# Side-chain replacements in a nanobody against an Enterococcus FeS cluster biogenesis protein

The target was an FeS cluster biogenesis domain-containing protein from Enterococcus.

Target sequence: MMELKMSQAVINKLEGYHSNEGTLLLDLDDGVGPYSKLGICSLDTSFRFLLVSDKEVPAPYTITLSSAVGPIYIKDYTANYFDQEPKLNLNERFQSIILETESGVVDRNVEIIDLRKQSF

Starting nanobody, numbered sequentially rather than by an antibody scheme: QVQLVESGGGLVQAGGSLRLSCAASGRTSSIVTLAWFRRAPGKEREFVAAIRVRSGTTYYTDSVKGRFTISRDHAKNTVSLQMNSLRPEDTAVYYCAAMGLRDDGYYSITSWGQGTRVTVSA

Predicted structure:
């Protein structure tokens, strides 16, 4: 079982987007998966939070990270990015979420994309 | 220092129901989230459900949505898990967990209960 630690500032930011209805994904923007067309073409490692409607956790999002804001699903082959004390902190100047591990910074700007508002 | 004590586990037939309870004591004012996890034989511990202490917002793993309900008694610092329509794959040791602020300034799991066994027979 994998845990994703968070500072209070990150919890506050995610809480502003988080609802009782929906699923929170932490998605590597690598061109793989059902949400790949919403990404950017980047050579750098780029993670993003995707907030989707309930019951929209298709393959490959089969691994769960436990967090202070509930479960966060990741693509199974990206698990190695989270195996050395992963944590989220907030850059106060830019209000950007930083993903770090004991090995260093993984991503300096984890964006939040709310896809639930695309459904009626 | 938070202590968590689970109760309510037992043997039940498929399609049946059980209600688990977890009482939190000690420095409970630091708790942000109360949660249930489970460990099936031969598997790793997995997230089941959580409730945010202040807002009451609930979270569930997909396999239990619509069957399990987490709820909290604010006055008693007790969290419950109502488990309906139980299946043999729900067989596990169920653990209560608390999340709060750690010494490094991050919120994470700070306490585990000892667990309560749930067995669902076919």
């Amino acid at each position: 079982m994998m845990e994703l630690k968070m500072s209070q500032a990150v919890i506050n930011k995610l809480e502003g987007y988080h609802s009782n209805e929906g699923t929170l994904l932490l998605d590597l923007d690598d061109g793989v998966g059902p949400y790949s067309k919403l990404g950017i073409c980047s050579l750098d490692t780029s993670f993003r939070f995707l907030l989707v409607s309930d019951k929209e956790v298709p393959a490959p999002y089969t691994i769960t990270l436990s967090s202070a804001v509930g479960p966060i699903y990741i693509k199974d082959y990206t698990a190695n990015y989270f195996d050395q004390e992963p944590k989220l902190n907030l850059n106060e100047r830019f209000q950007s979420i930083i993903l770090e591990t004991e090995s260093g910074v993984v991503d300096r700007n984890v964006e939040i994309i709310d896809l639930r508002k695309q459904s009626f | 220092q938070v202590q968590l004590v689970e109760s309510g586990g037992g043997l039940v037939q498929a399609g049946g129901s059980l209600r688990l309870s977890c009482a939190a004591s000690g420095r409970t004012s630091s708790i942000v989230t109360l949660a249930w996890f489970r460990r099936a034989p031969g598997k790793e511990r997995e997230f089941v459900a959580a409730i945010r202490v202040r807002s009451g917002t609930t979270y569930y793993t997909d396999s239990v949505k619509g069957r399990f309900t987490i709820s909290r008694d604010h006055a008693k610092n007790t969290v419950s898990l109502q488990m309906n329509s139980l299946r043999p794959e729900d067989t596990a040791v169920y653990y209560c967990a608390a999340m709060g602020l750690r010494d490094d300034g991050y919120y994470s799991i700070t306490s585990w209960g000892q667990g309560t066994r749930v067995t669902v027979s076919a």

Every structure and change in binding described here was predicted by a model, not measured.

## S108N

Replacing S108 in CDR3 with asparagine gave a poorer predicted binder than the starting design, which remained the reference. Both side chains rested against target K5, so the larger amide found no new partner. Elsewhere, binder R52 lost its hydrogen bond to the backbone of target A68, which may have contributed to the decline.

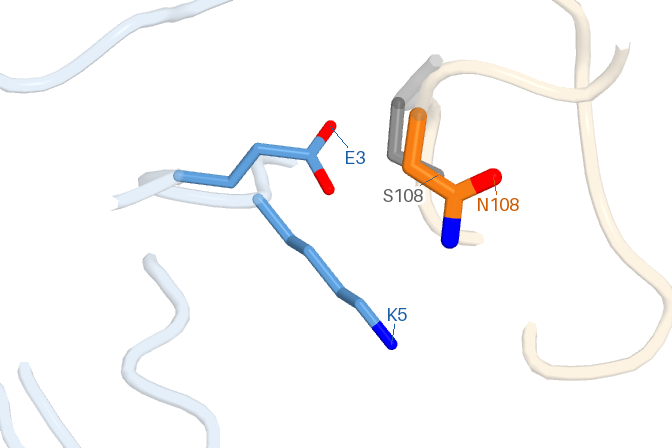
S108N beside target E3 and K5, with the old side chain in gray, the new one in orange and target residues in blue. Dashes in these pictures mark polar contacts in a single prediction; the text follows the consensus of the predictions, so the two can differ.

## R54D and M99E

The variant combining R54D in CDR2 with M99E in CDR3 came out far behind in the prediction. Binder R54 had made no consistent contact, while M99 had lain against target S67 and A68. The new complex could not be modelled reliably. A carboxylate may have been costly beside those small, uncharged residues, but its effect could not be separated from the charge reversal at position 54.

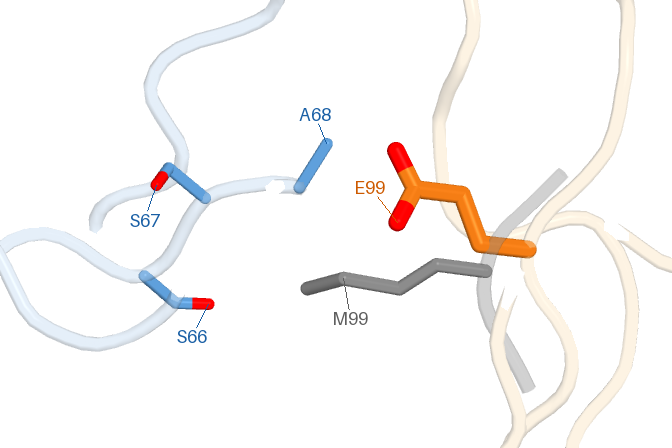
M99E with target S66, S67 and A68.

## S55T

S55T, in CDR2, ranked higher and became the reference. Neither serine nor threonine made a lasting contact with the target, and binder M99 eased away from target S67. The extra methyl group might have influenced the loop's shape, but the contacts did not explain the gain.

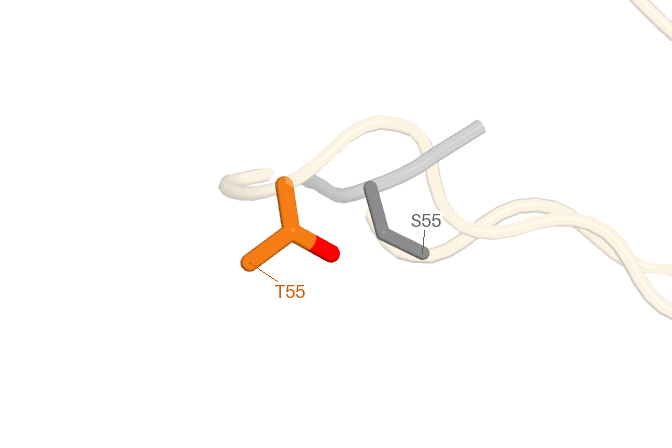
S55T, with no target residue near enough to be drawn.

## Y107F

In CDR3, Y107F was expected to reduce affinity and was set aside. Phenylalanine preserved the backbone hydrogen bond with target M6 and the packing against target Q8 and I11. However, the hydrogen bond to Q8 disappeared with the tyrosine hydroxyl, and binder D62 lost its packing against target Y73. The site seemed to reward a polar tip as well as a ring.

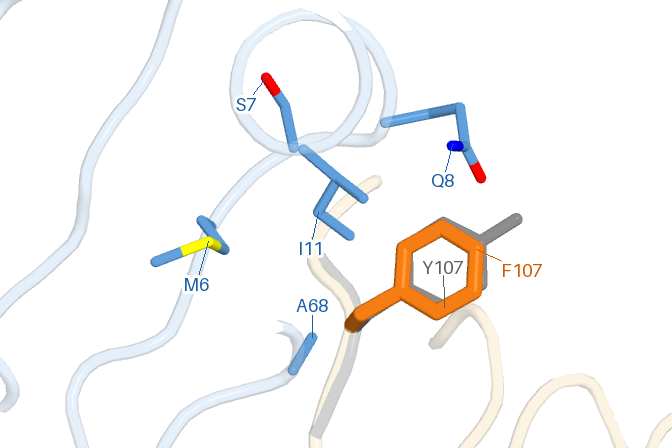
Y107F among target M6, S7, Q8, I11 and A68.

## R52M

With R52M in CDR2, the nanobody ranked far below the reference. Arginine had formed a salt bridge with target E15 and a hydrogen bond to the backbone of target A68. Methionine could supply neither and simply leaned on E15. Nearby contacts rearranged too: binder T33 gained a hydrogen bond to the A68 backbone, and binder Y59 switched its bond from E15 to the backbone of target V69. These apparently did not make up for the lost charge pairing.

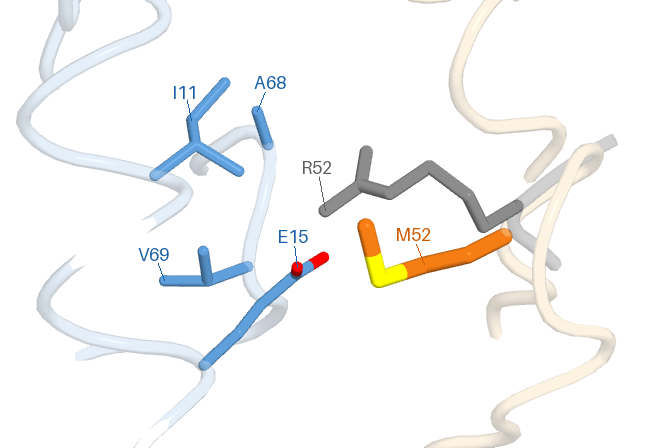
R52M with target I11, E15, A68 and V69.

## R102Y and Y106R

The CDR3 replacements R102Y and Y106R together made a much poorer predicted binder. Binder R102 had sat near the like charge of target K5, so tyrosine there could in principle have eased repulsion. Binder Y106, though, had nestled among target K5, M6, S7, K87 and N89, with hydrogen bonds to N89 and E100. Losing that ring was the likelier cause, although the edits were not separated and the variant had no trustworthy placement on the target.

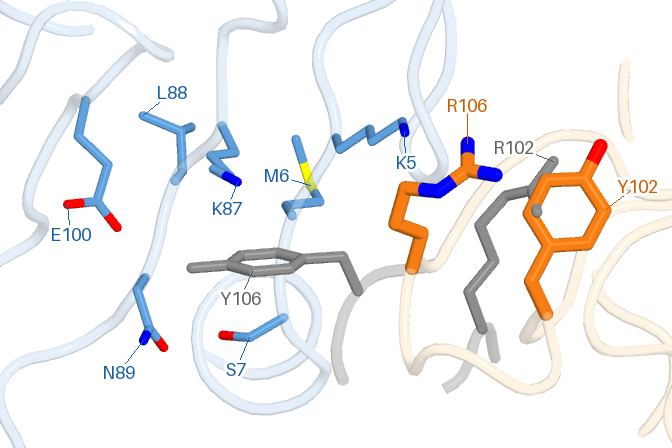
Y106R and R102Y laid onto the earlier design's pose, with target K5, M6, S7, K87, L88, N89 and E100.

## G105Q and S108P

Pairing G105Q with S108P, both in CDR3, put the variant far behind in the prediction. Binder G105 had only grazed target S7, and S108 had pressed against target K5. The model could not settle on a bound arrangement afterward. Glycine permits unusual backbone angles and proline restricts them, so either replacement could have distorted the stretch carrying binder Y106 and Y107.

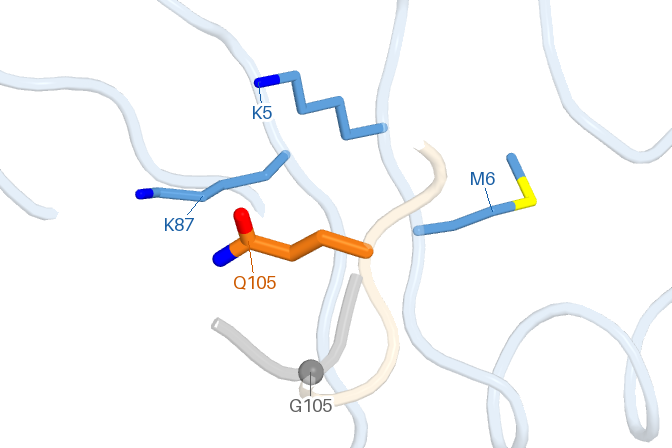
G105Q superimposed on the earlier design's pose, with target K5, M6 and K87.

## M99Q and G105L

A large drop in affinity was expected from M99Q with G105L in CDR3. Glutamine only brushed target E3, S67 and A68, and leucine made similarly faint contact with target M6, S7, Q8 and N89. Meanwhile, binder R52 lost its hydrogen bond to the A68 backbone, Y106 its packing on N89, and W112 its packing on target M1. The pair appeared to trade established interactions for glancing ones.

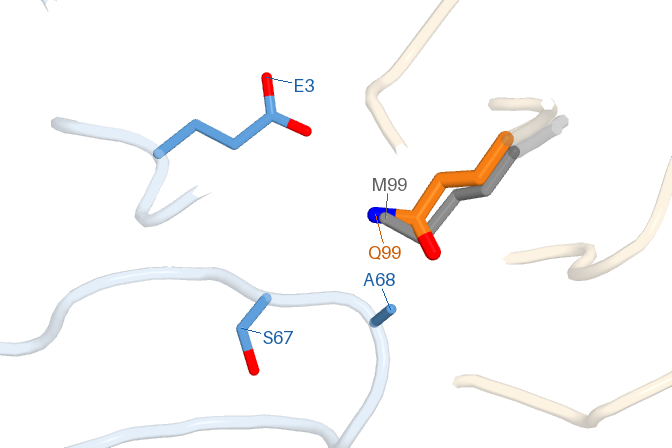
M99Q near target E3, S67 and A68.

## Y59A

Y59A, in CDR2, ranked much lower than the reference. Tyrosine had donated a hydrogen bond to target E15 and covered target N20, V69 and G70, whereas alanine scarcely reached V69 and G70. Binder R52 also lost its bond to the target A68 backbone. A methyl group was probably too small to occupy this surface.

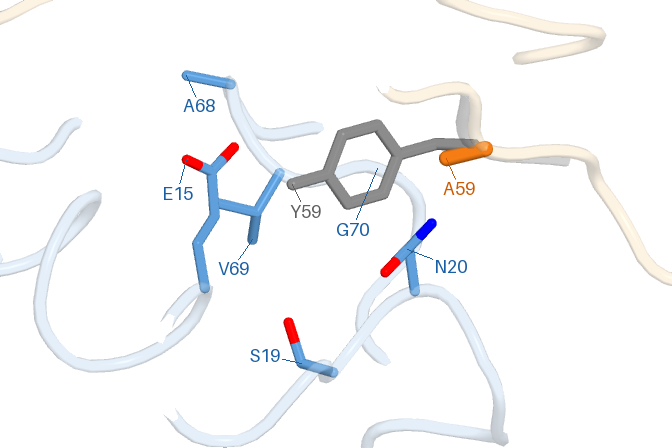
Y59A with target E15, S19, N20, A68, V69 and G70.

## Y59F

At the same position, Y59F came out far behind in the prediction, leaving the S55T design as the reference. The ring lay against target N20, G70 and P71 but had no hydroxyl to offer target E15. Hydrogen bonds from the binder T58 backbone to N20 and from binder T61 to target Y73 also vanished, as did the packing of binder F47 on G70. With these neighbours in the loop, ring packing alone seemed insufficient to replace the polar contacts.

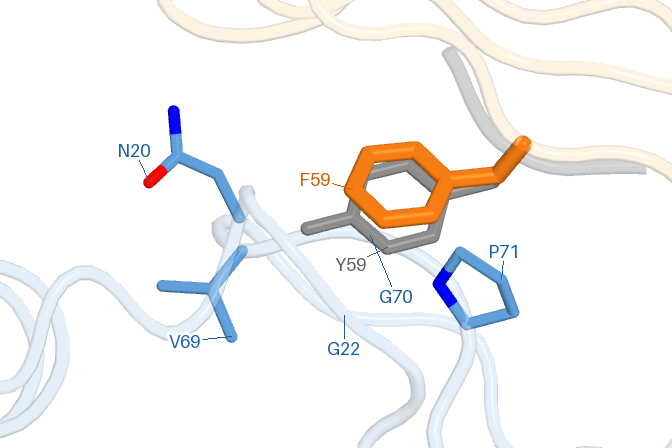
Y59F with target N20, G22, V69, G70 and P71, the old binder laid onto the new pose.

## T57I and M99F

T57I in CDR2 and M99F in CDR3 were together expected to enhance affinity, and both joined S55T in the reference. Isoleucine kept threonine's contact with target N20 and extended to target E15. Phenylalanine settled against target S67 and A68, which methionine had only skimmed. The hydrogen bond to the A68 backbone passed from binder R52 to binder T33. Fuller nonpolar packing plausibly explained the gain, though neither replacement could be credited alone.

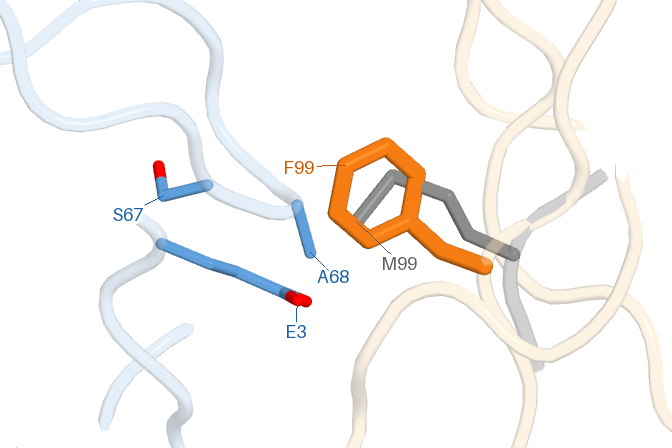
M99F beside target E3, S67 and A68.

## S30L

The CDR1 replacement S30L left predicted binding essentially unchanged and was not carried forward. Neither side chain engaged the target consistently, so the added hydrophobic bulk presumably had nothing to cover. A hydrogen bond between the binder D62 backbone and target Y73 was lost at no evident cost.

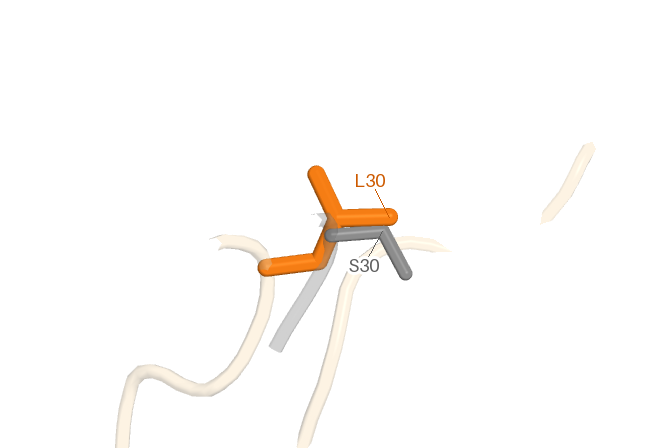
S30L, with no target residue close enough to show.

## G105A and Y107N

Combining G105A and Y107N in CDR3 produced a far poorer predicted binder. Binder G105 had been marginal to the interface, but Y107 had paired its backbone with target M6, packed against target Q8 and I11, and hydrogen bonded to Q8. No dependable pose emerged for the variant. Asparagine was probably too short and polar to stand in for the ring, and losing glycine's flexibility may have added to the cost.

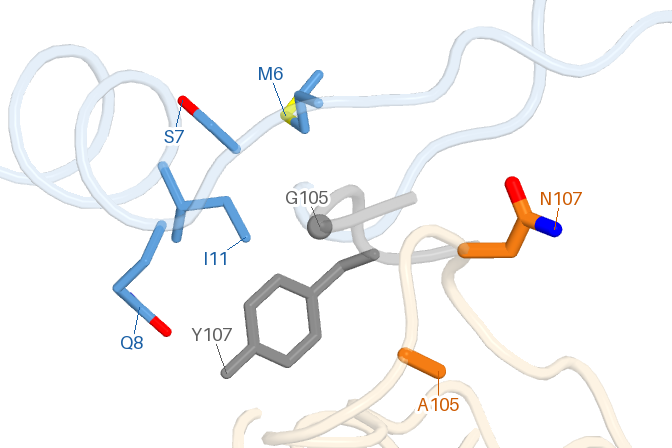
Y107N and G105A laid onto the earlier design's pose, with target M6, S7, Q8 and I11.

## I57V and F99R

The variant carrying I57V in CDR2 and F99R in CDR3 ranked far lower. Binder I57 had contacted target E15 and N20, and F99 had covered target S67 and A68. The new placement was too uncertain to interpret. Valine shortened one side chain only modestly, whereas arginine brought a charge to an uncharged patch near target K5. Position 99 was therefore the stronger suspect, although it was never changed alone.

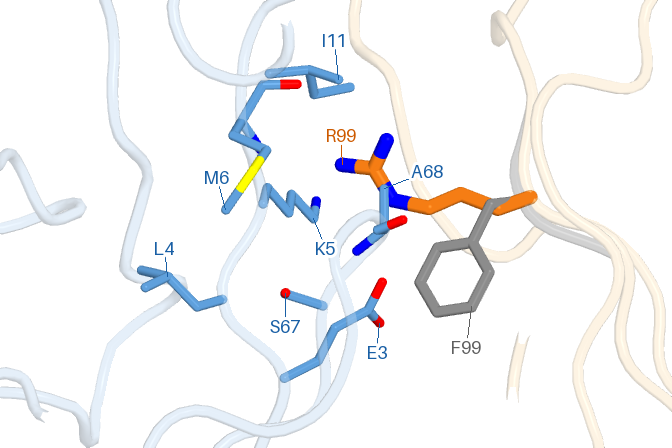
F99R superimposed on the earlier design's pose, with target E3, L4, K5, M6, I11, S67 and A68.

## S29D and Y59F

S29D in CDR1 with Y59F in CDR2 came out ahead in the prediction, and this variant became the reference. Position 29 had no persistent target contact before or after. Binder F59 gave up the hydrogen bond to target E15 and lay across target H18, V69, G70 and P71. This time binder R54 formed a salt bridge with E15, while R52 gained packing on V69 and I57 on target S19. Binder T61 and D62 lost their hydrogen bonds to target Y73, and F47 its contact with G70.

Y59F alone had ranked far lower, so its effect evidently depended on context. The new salt bridge may have compensated for the missing hydroxyl. Whether S29D, the earlier T57I and M99F, or their combination made the difference remained unresolved.

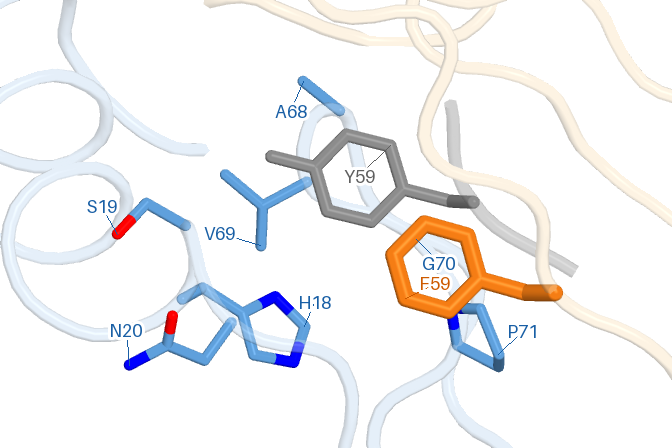
Y59F among target H18, S19, N20, A68, V69, G70 and P71.

## Y106S

Y106S in CDR3 was expected to reduce affinity sharply, and the reference stood. Tyrosine had spanned target K5, M6, S7, K87 and N89 and hydrogen bonded to N89. With serine, the model found no convincing complex. A hydroxyl was apparently of little use without the ring's reach and broad surface, consistent with the earlier variant containing Y106R.

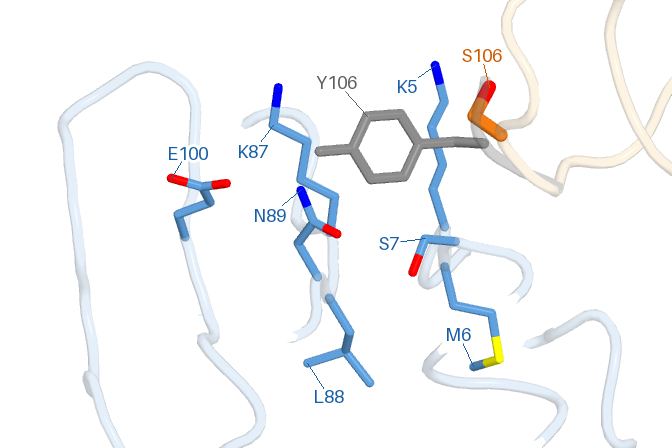
Y106S laid onto the earlier design's pose, with target K5, M6, S7, K87, L88, N89 and E100.

## The design with S29D, S55T, T57I, Y59F and M99F

The best design overall carried S29D, S55T, T57I, Y59F and M99F. It ranked far above the starting nanobody, and its interface was predicted with confidence.

Final sequence: QVQLVESGGGLVQAGGSLRLSCAASGRTDSIVTLAWFRRAPGKEREFVAAIRVRTGITFYTDSVKGRFTISRDHAKNTVSLQMNSLRPEDTAVYYCAAFGLRDDGYYSITSWGQGTRVTVSA

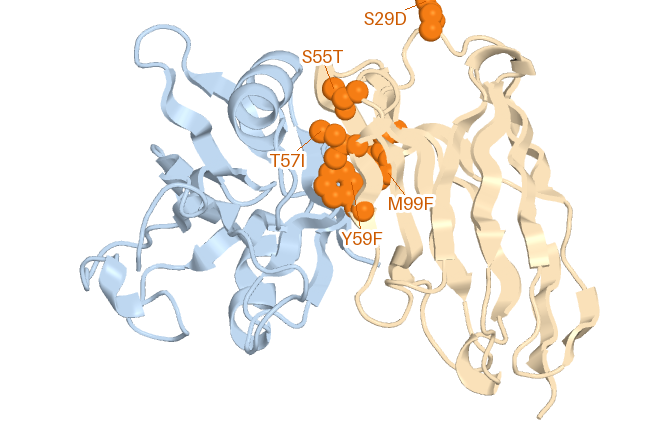
The whole final complex, with the target in pale blue, the binder in pale orange and the side chains that differ from the start as orange spheres.

## What the target wanted from a binder

In CDR3, the predictions favored tyrosines at binder positions 106 and 107, each combining ring packing with hydrogen bonding around target K5 to Q8. Serine was preferred to asparagine at 108, and the salt bridge from binder D104 to target K5 persisted, though it was never tested. Hydrophobic side chains were favored as a pair at 57 and 99, with binder I57 ending up against target S19 and F99 over target S66 to A68.

In CDR2, the predictions favored a positive partner for target E15, supplied first by binder R52 and finally by R54, and threonine at 55 for reasons the contacts left unclear. Position 59 called for an aromatic ring over target V69 to P71, with phenylalanine coming out ahead only in the design where R54 also engaged E15.

The predictions argued against shrinking the rings at binder positions 59 and 106, removing the hydroxyl at 107, or exchanging R52 for neutral methionine. On the weaker evidence of paired replacements, they also discouraged charged or polar residues at 99, proline at 108, and anything larger than glycine at 105.